Engineer: The target is the HTH-type transcriptional regulator and antitoxin HipB, from Gammaproteobacteria.

Target sequence: MVIITPQMLAVYLKDYRKQKNLTQAEVANQVGLRQATISDFEKNPNKVTIETFFKIVTALGLEIHLLPKSENEEGVDIW

Starting minibinder sequence: SNLAGLPLEEQFVILAPIFDGEPLSPEMERGVRRFVRERRARGEDITLLELFNAVMRIHREVAAANQ

Modelled complex:
Amino acid sequence: MVIITPQMLAVYLKDYRKQKNLTQAEVANQVGLRQATISDFEKNPNKVTIETFFKIVTALGLEIHLLPKSENEEGVDIW
Amino acid sequence: SNLAGLPLEEQFVILAPIFDGEPLSPEMERGVRRFVRERRARGEDITLLELFNAVMRIHREVAAANQ
């Protein structure tokens, strides 16, 4: 069993956002969230709702299989 | 693309494997669905930490039952 924590998800998604040269505001605007919501997720993901998390993933254009720990490619492709 | 169009319960079930790093066993899936249904029936939002903790708890319960 390989455990991925909410904090690891936040690190991965923040790095991905920066790699894509997207600001927190740009991500938020794509899915109708406030910039502060993206900021809160990146600083303290534990309190973010699952619904909000899905919106963030959607704004980044990520598929589920791009979220496993490190380079795992066995995720479900539903995109 | 279509994740936001799924029923909320299905969104949670699709996300739960992220915390295990592998697809859920049928026992795990039933446990996660029960957790989500119970929280949603009470009108409660589920946080990322709460789902993570539920997945870890259910995983331990399933592992113990398989001994």

Analyst: Every structure and effect discussed here is a prediction, and none rests on a binding measurement.

Engineer: What does the binder mutation I46->W do?

Analyst: This candidate is predicted to bind much more weakly. I46 lies in a binder loop, where its backbone hydrogen-bonds to the backbone of target I50. With tryptophan, the binder has no reliable placement on the target. A backbone bond needs the chains close together, so the large indole ring may simply lack room.

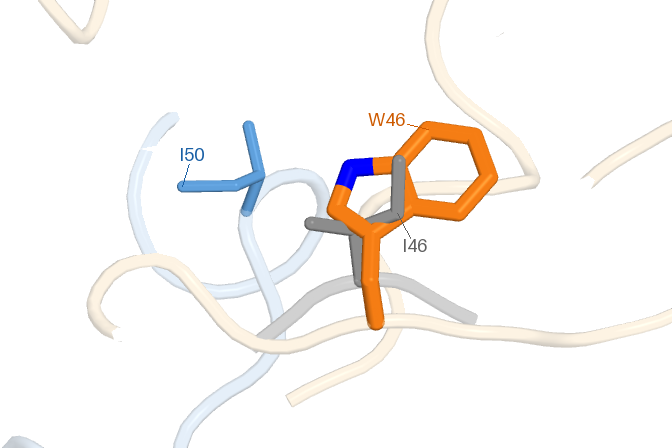
Binder I46->W beside target I50, overlaid on the parent pose, with the old side chain gray, the new one orange and the target blue. Dashes in these pictures mark polar contacts in a single prediction; the text follows the consensus of the predictions, so the two can differ.

Engineer: And I46->L, at the same position?

Analyst: It is predicted to bind worse than the parent sequence, though the loss is smaller than with tryptophan. The pose is again uncertain, so I cannot say whether the bond to target I50 survives. Leucine matches isoleucine in size but branches farther from the backbone, which suggests that shape matters here as well as bulk. The binder keeps I46.

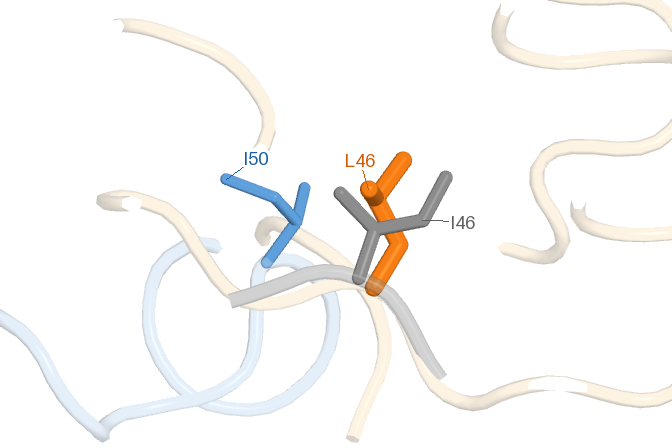
Binder I46->L overlaid on the parent pose, next to target I50.

Engineer: What about Q11->W in the binder's first helix?

Analyst: The modelled interface deteriorates sharply. Q11 rests against target F54, whereas the tryptophan candidate has no dependable pose. Two aromatic rings can pack well together, but only with suitable space and orientation, and this site may need the slimmer, more flexible glutamine. Q11 stays.

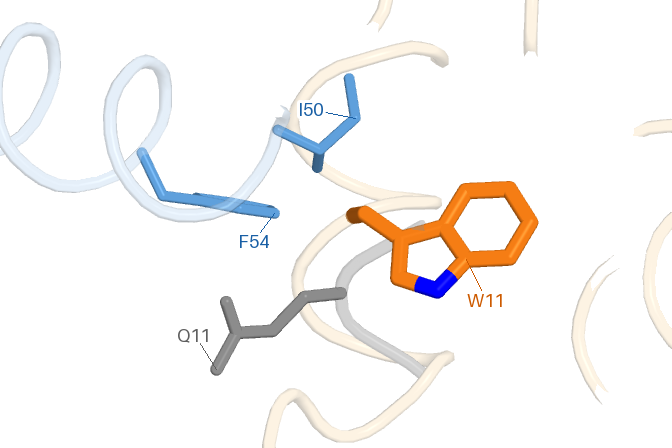
Binder Q11->W on the parent pose, with target I50 and F54.

Engineer: How does F52->I fare in the binder's third helix?

Analyst: It is predicted to bind more weakly, so F52 is retained. The phenylalanine lies across target I3, T5 and P6, near the start of that chain, and no clear binding arrangement emerges with isoleucine. My inference is that a shorter, branched side chain cannot cover this stretch as a broad ring does.

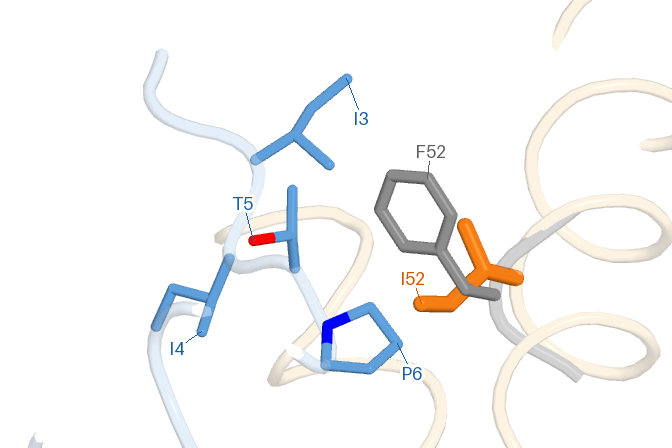
Binder F52->I alongside target I3, I4, T5 and P6.

Engineer: In that same helix, what happens with L49->H?

Analyst: The mutation is predicted to be tolerated, with no real gain, and the parent sequence stands. Like leucine, histidine sits against target N46 and shares a backbone hydrogen bond with it. The pose shifts: binder F12 moves from target I50 to F54, and binder F52 picks up target I4 and L9. Meanwhile binder L15 and I18 lose target I50 and L9, respectively. These exchanges appear to balance.

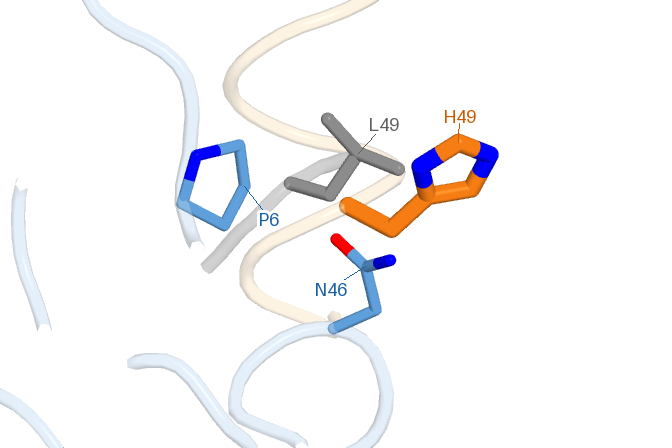
Binder L49->H with target P6 and N46.

Engineer: And L49->E?

Analyst: That candidate is predicted to bind more tightly and becomes the parent sequence. Glutamate keeps both interactions with target N46 and adds a salt bridge to target K47. Neither leucine nor histidine offers a negative charge, so the pairing is a plausible cause. The pose also moves, bringing binder L8 onto target I50 and F54, and binder F52 onto target I4. Binder L15 leaves target I50, and binder F19 loses its contact with target P6 and its backbone bond to target I4.

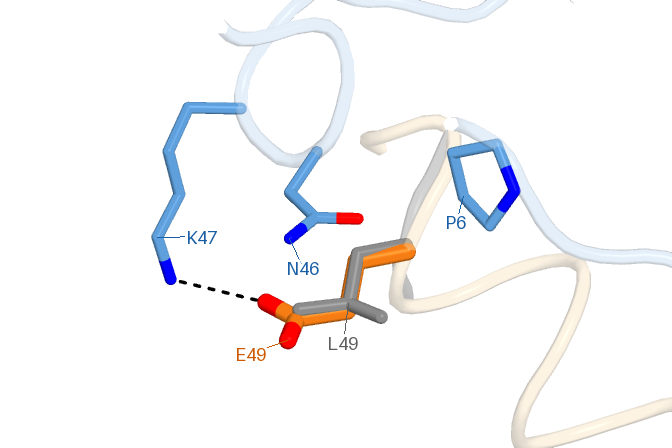
Binder L49->E among target P6, N46 and K47.

Engineer: What does I14->V do in the binder's first helix?

Analyst: Predicted binding is about the same, and I14 stays. Isoleucine contacts target I64, while the shorter valine, in a shifted pose, only grazes target L66. The interface seems able to absorb this small trim of a hydrophobic side chain.

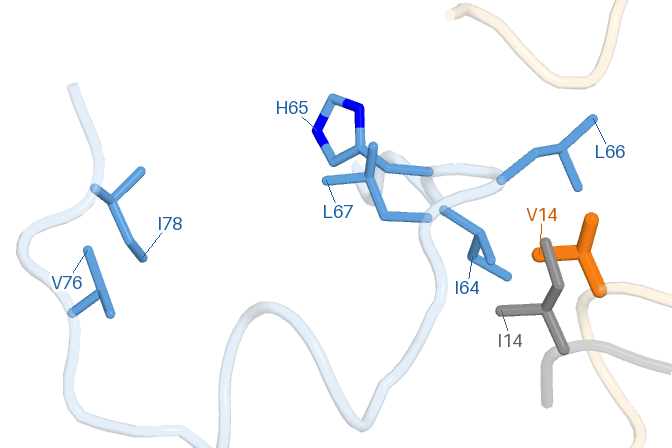
Binder I14->V near target I64, H65, L66 and L67.

Engineer: What about its neighbour, with L15->W?

Analyst: The modelled interface neither improves nor deteriorates, so L15 is kept. Leucine nestles against target F53, F54 and I64, and tryptophan instead meets target H65 as the binder repositions. The contacts do not explain why giving up that hydrophobic packing costs so little.

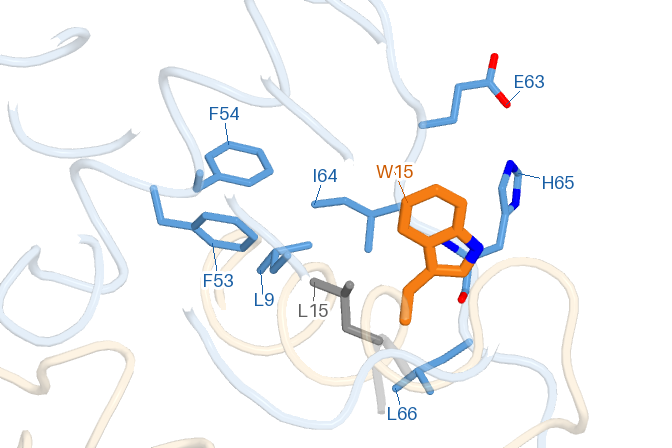
Binder L15->W with target residues including F53, F54, I64 and H65.

Engineer: How does L48->R turn out, in the binder's third helix?

Analyst: It is predicted to be severely damaging and is not carried forward. L48 fits against target P6 and F53 while its backbone bonds to that of target V48. The arginine candidate cannot be placed with confidence. Putting a long, charged side chain into such nonpolar surroundings is probably costly, because the charge must shed water with little in return.

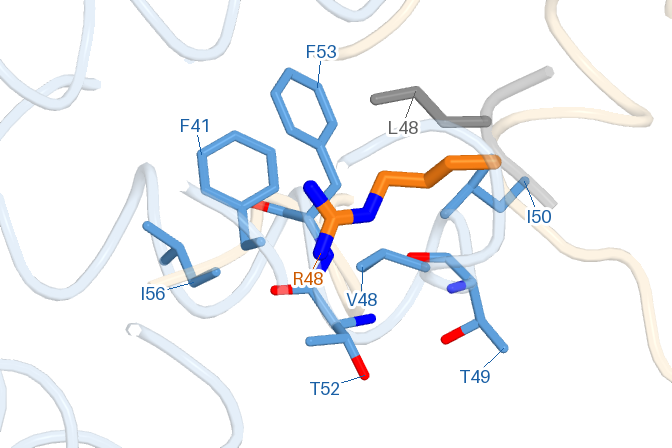
Binder L48->R on the parent pose, near target F41, V48, I50 and F53.

Engineer: And L48->F?

Analyst: This one is also predicted to bind far worse. No trustworthy pose replaces leucine's fit against target P6 and F53. Since phenylalanine is hydrophobic, charge alone cannot account for both results. Both replacements are larger than leucine, which points to a site with limited room. The binder keeps L48.

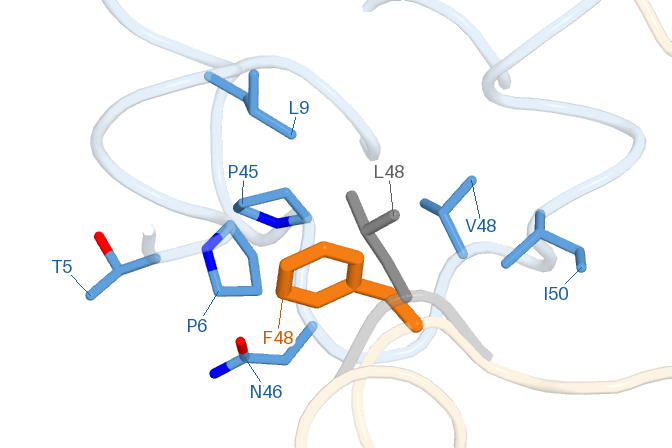
Binder L48->F on the parent pose, near target P6, L9, P45 and V48.

Engineer: What is the effect of E10->W in the binder's first helix?

Analyst: The candidate is predicted to bind much more weakly, so E10 remains. The glutamate has no consistent contact with the target, yet tryptophan leaves the whole pose in doubt. Lost contacts offer no explanation, although removing a charge and adding a large ring could disturb the binder indirectly.

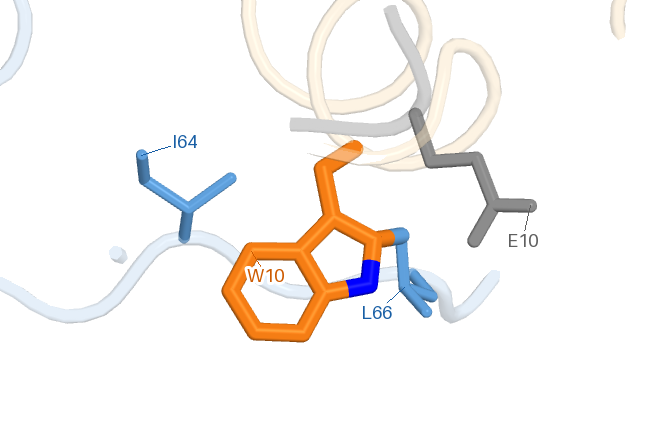
Binder E10->W with target I64 and L66.

Engineer: Farther along that helix, what about P17->A?

Analyst: The modelled interface improves greatly, and A17 joins E49 in the parent sequence. Proline makes no lasting contact, whereas alanine touches target L66. The pose adjusts so that binder L15 regains target I50 and binder I18 reaches target I4 and I64. Binder L8 lets go of target I50 and F54, and binder D45 draws back from target T49. Proline lacks the amide hydrogen used in helical hydrogen bonds, so alanine may help by letting the helix settle better, as well as through its own contact.

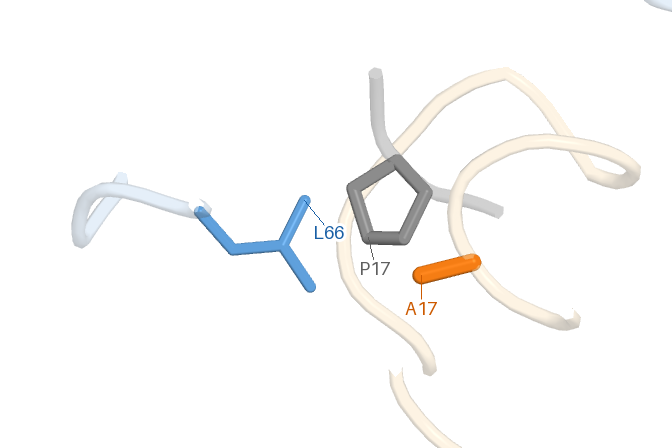
Binder P17->A beside target L66, with the earlier binder overlaid on the new pose.

Engineer: What does D45->S do in the loop before the binder's third helix?

Analyst: It is predicted to be tolerated, without benefit, and D45 stays. Aspartate now only brushes target T49, and serine does the same. The negative charge seems to contribute little at this edge of the interface.

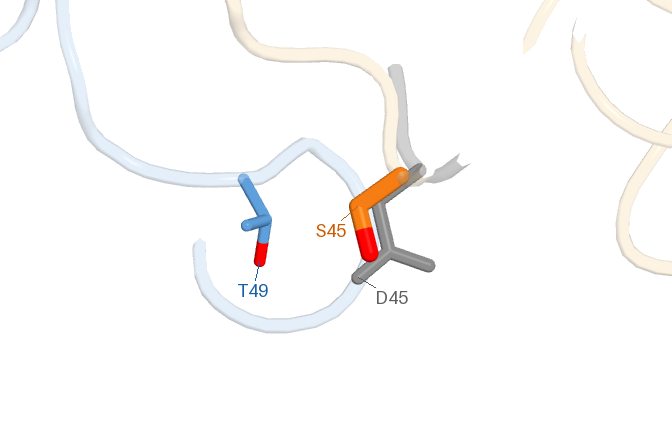
Binder D45->S next to target T49.

Engineer: And F12->A, in the binder's first helix?

Analyst: This candidate is predicted to bind far better and becomes the parent sequence. Phenylalanine leans on target I50, which alanine hardly reaches. Elsewhere, binder L8 takes up target I50, and binder A4 gains contact with target K55 and a backbone hydrogen bond to target T58. Binder I18, T47 and L48 lose contact with target I4, V48 and F41, respectively. The ring may have been keeping the binder's N-terminal segment from lying against the target, so a residue in contact is not necessarily helping.

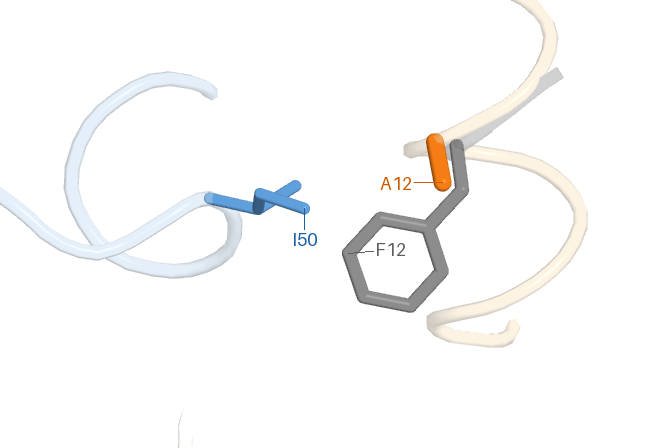
Binder F12->A beside target I50.

Engineer: How does S25->P fare, in the loop after the binder's first helix?

Analyst: Predicted binding is essentially unchanged, and S25 is retained. Neither residue holds a steady contact with the target, although nearby binder P23 gains one with target L67. Proline can stiffen a loop, but any such effect brings no evident advantage here.

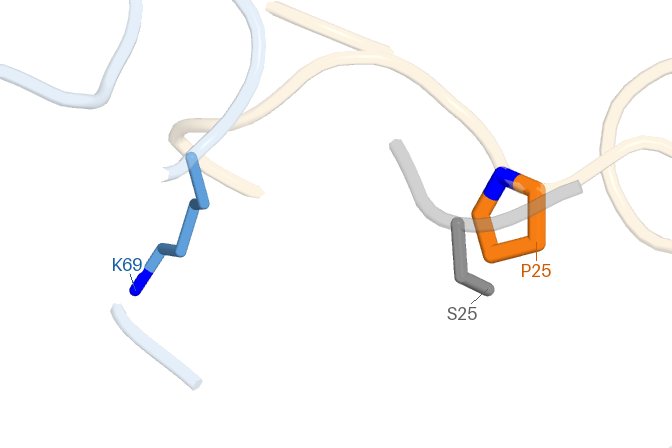
Binder S25->P with target K69.

Engineer: What about T47->A, just before the binder's third helix?

Analyst: The modelled interface holds about level, so T47 stays. Threonine hydrogen-bonds to the backbone of target N46 and rests on target K47. Alanine keeps the packing but has no hydroxyl for that bond. Binder E49 gains a hydrogen bond to target N46, which may compensate.

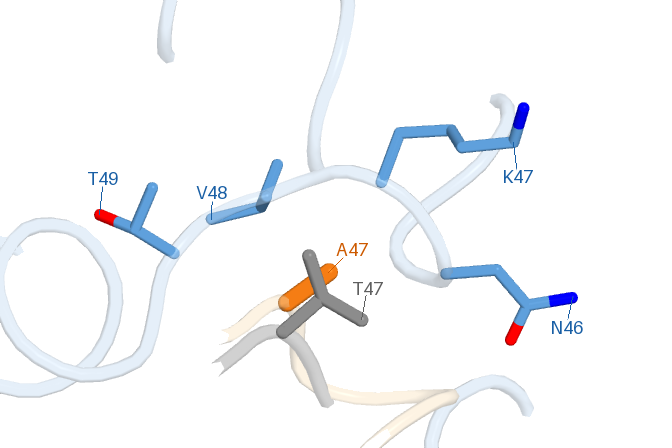
Binder T47->A along target N46, K47, V48 and T49.

Engineer: What happens with P23->D, in the loop following the binder's first helix?

Analyst: It is predicted to bind about as well as the parent sequence, which keeps P23. Proline skims target L67 and K69, and aspartate skims target L66. No salt bridge to target K69 appears, so having a lysine nearby does not ensure that an added acid pairs with it.

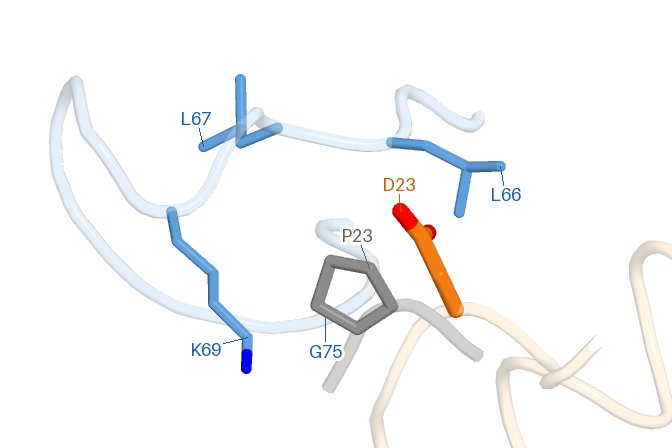
Binder P23->D near target L66, L67, K69 and G75.

Engineer: And F19->L in the binder's first helix?

Analyst: The mutation is predicted to be tolerated, but offers no gain and is not kept. In the current parent sequence, F19 again has its backbone bond to target I4, and its ring lies against target P6 and L9. Leucine preserves the bond and loses the packing, suggesting that the ring is dispensable in this setting.

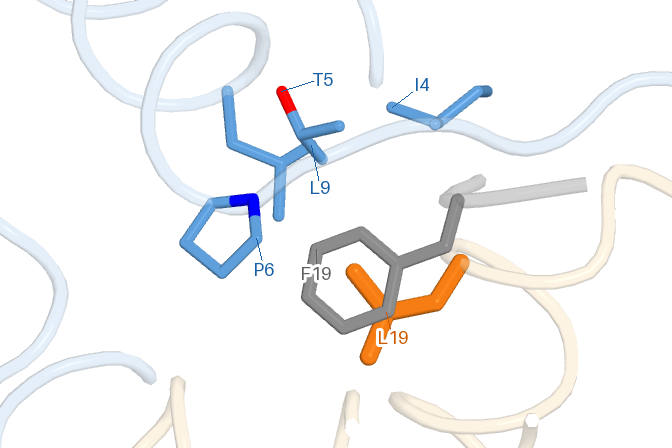
Binder F19->L with target I4, T5, P6 and L9.

Engineer: What does H59->R do in the binder's third helix?

Analyst: Predicted binding hardly moves, and H59 stays. Histidine contacts target M1, while arginine lies against target I3, and binder I18 regains target I4. This looks like an even trade along the target's N-terminus.

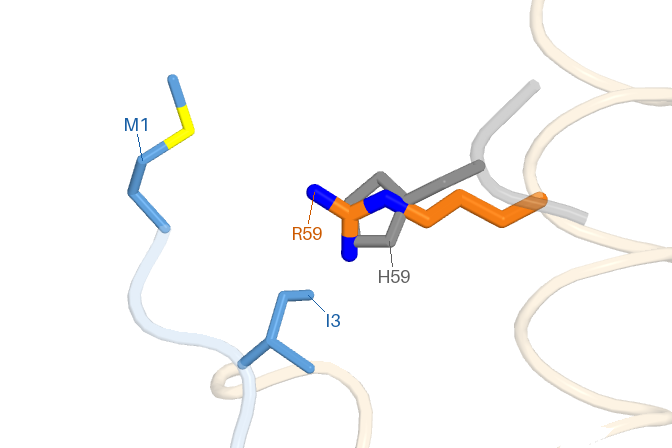
Binder H59->R beside target M1 and I3.

Engineer: Which sequence ranks highest overall?

Analyst: The one carrying F12->A, P17->A and L49->E, which is predicted to bind much more tightly than the starting design and has a confidently modelled interface.

Its sequence is: SNLAGLPLEEQAVILAAIFDGEPLSPEMERGVRRFVRERRARGEDITLEELFNAVMRIHREVAAANQ

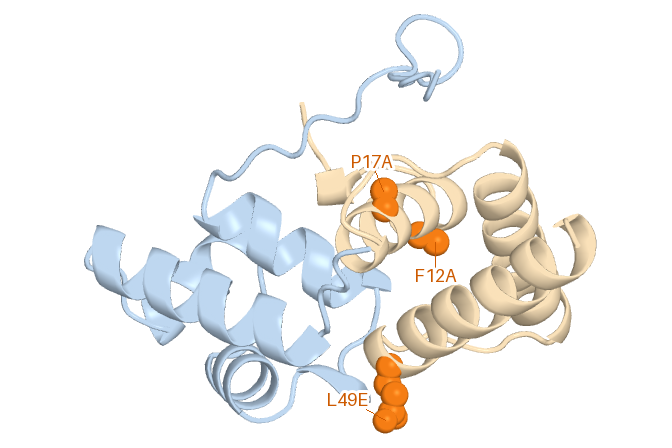
The whole final complex, with the target pale blue, the binder pale orange, and binder A12, A17 and E49 as orange spheres.

Engineer: So what does this target want from a binder?

Analyst: The predictions favor close backbone pairing with hydrophobic packing around it. Binder I46, L48 and E49 form backbone bonds with target I50, V48 and N46, respectively, and binder F19 does so with target I4. Side chains still matter at these bonds: binder position 46 prefers isoleucine to leucine or tryptophan, 48 prefers leucine to either larger residue tried, and 49 does best with a glutamate that reaches target K47.

For packing, they favor an aromatic ring at binder position 52, over target I3, T5 and P6. Binder Q11, I14, L15 and I18 together cover target L9, I50, F53, F54, I64 and L66. Alanine is preferred at binder positions 12 and 17, probably because it lets the first helix and the segment before it settle against the target.

In the binder, the predictions argue against tryptophan at 10, 11 or 46, arginine or phenylalanine at 48, leucine at 46 and isoleucine at 52. The mutations tried at 14, 15, 19, 23, 25, 45, 47 and 59 leave predicted binding much the same, so those positions appear to offer some freedom.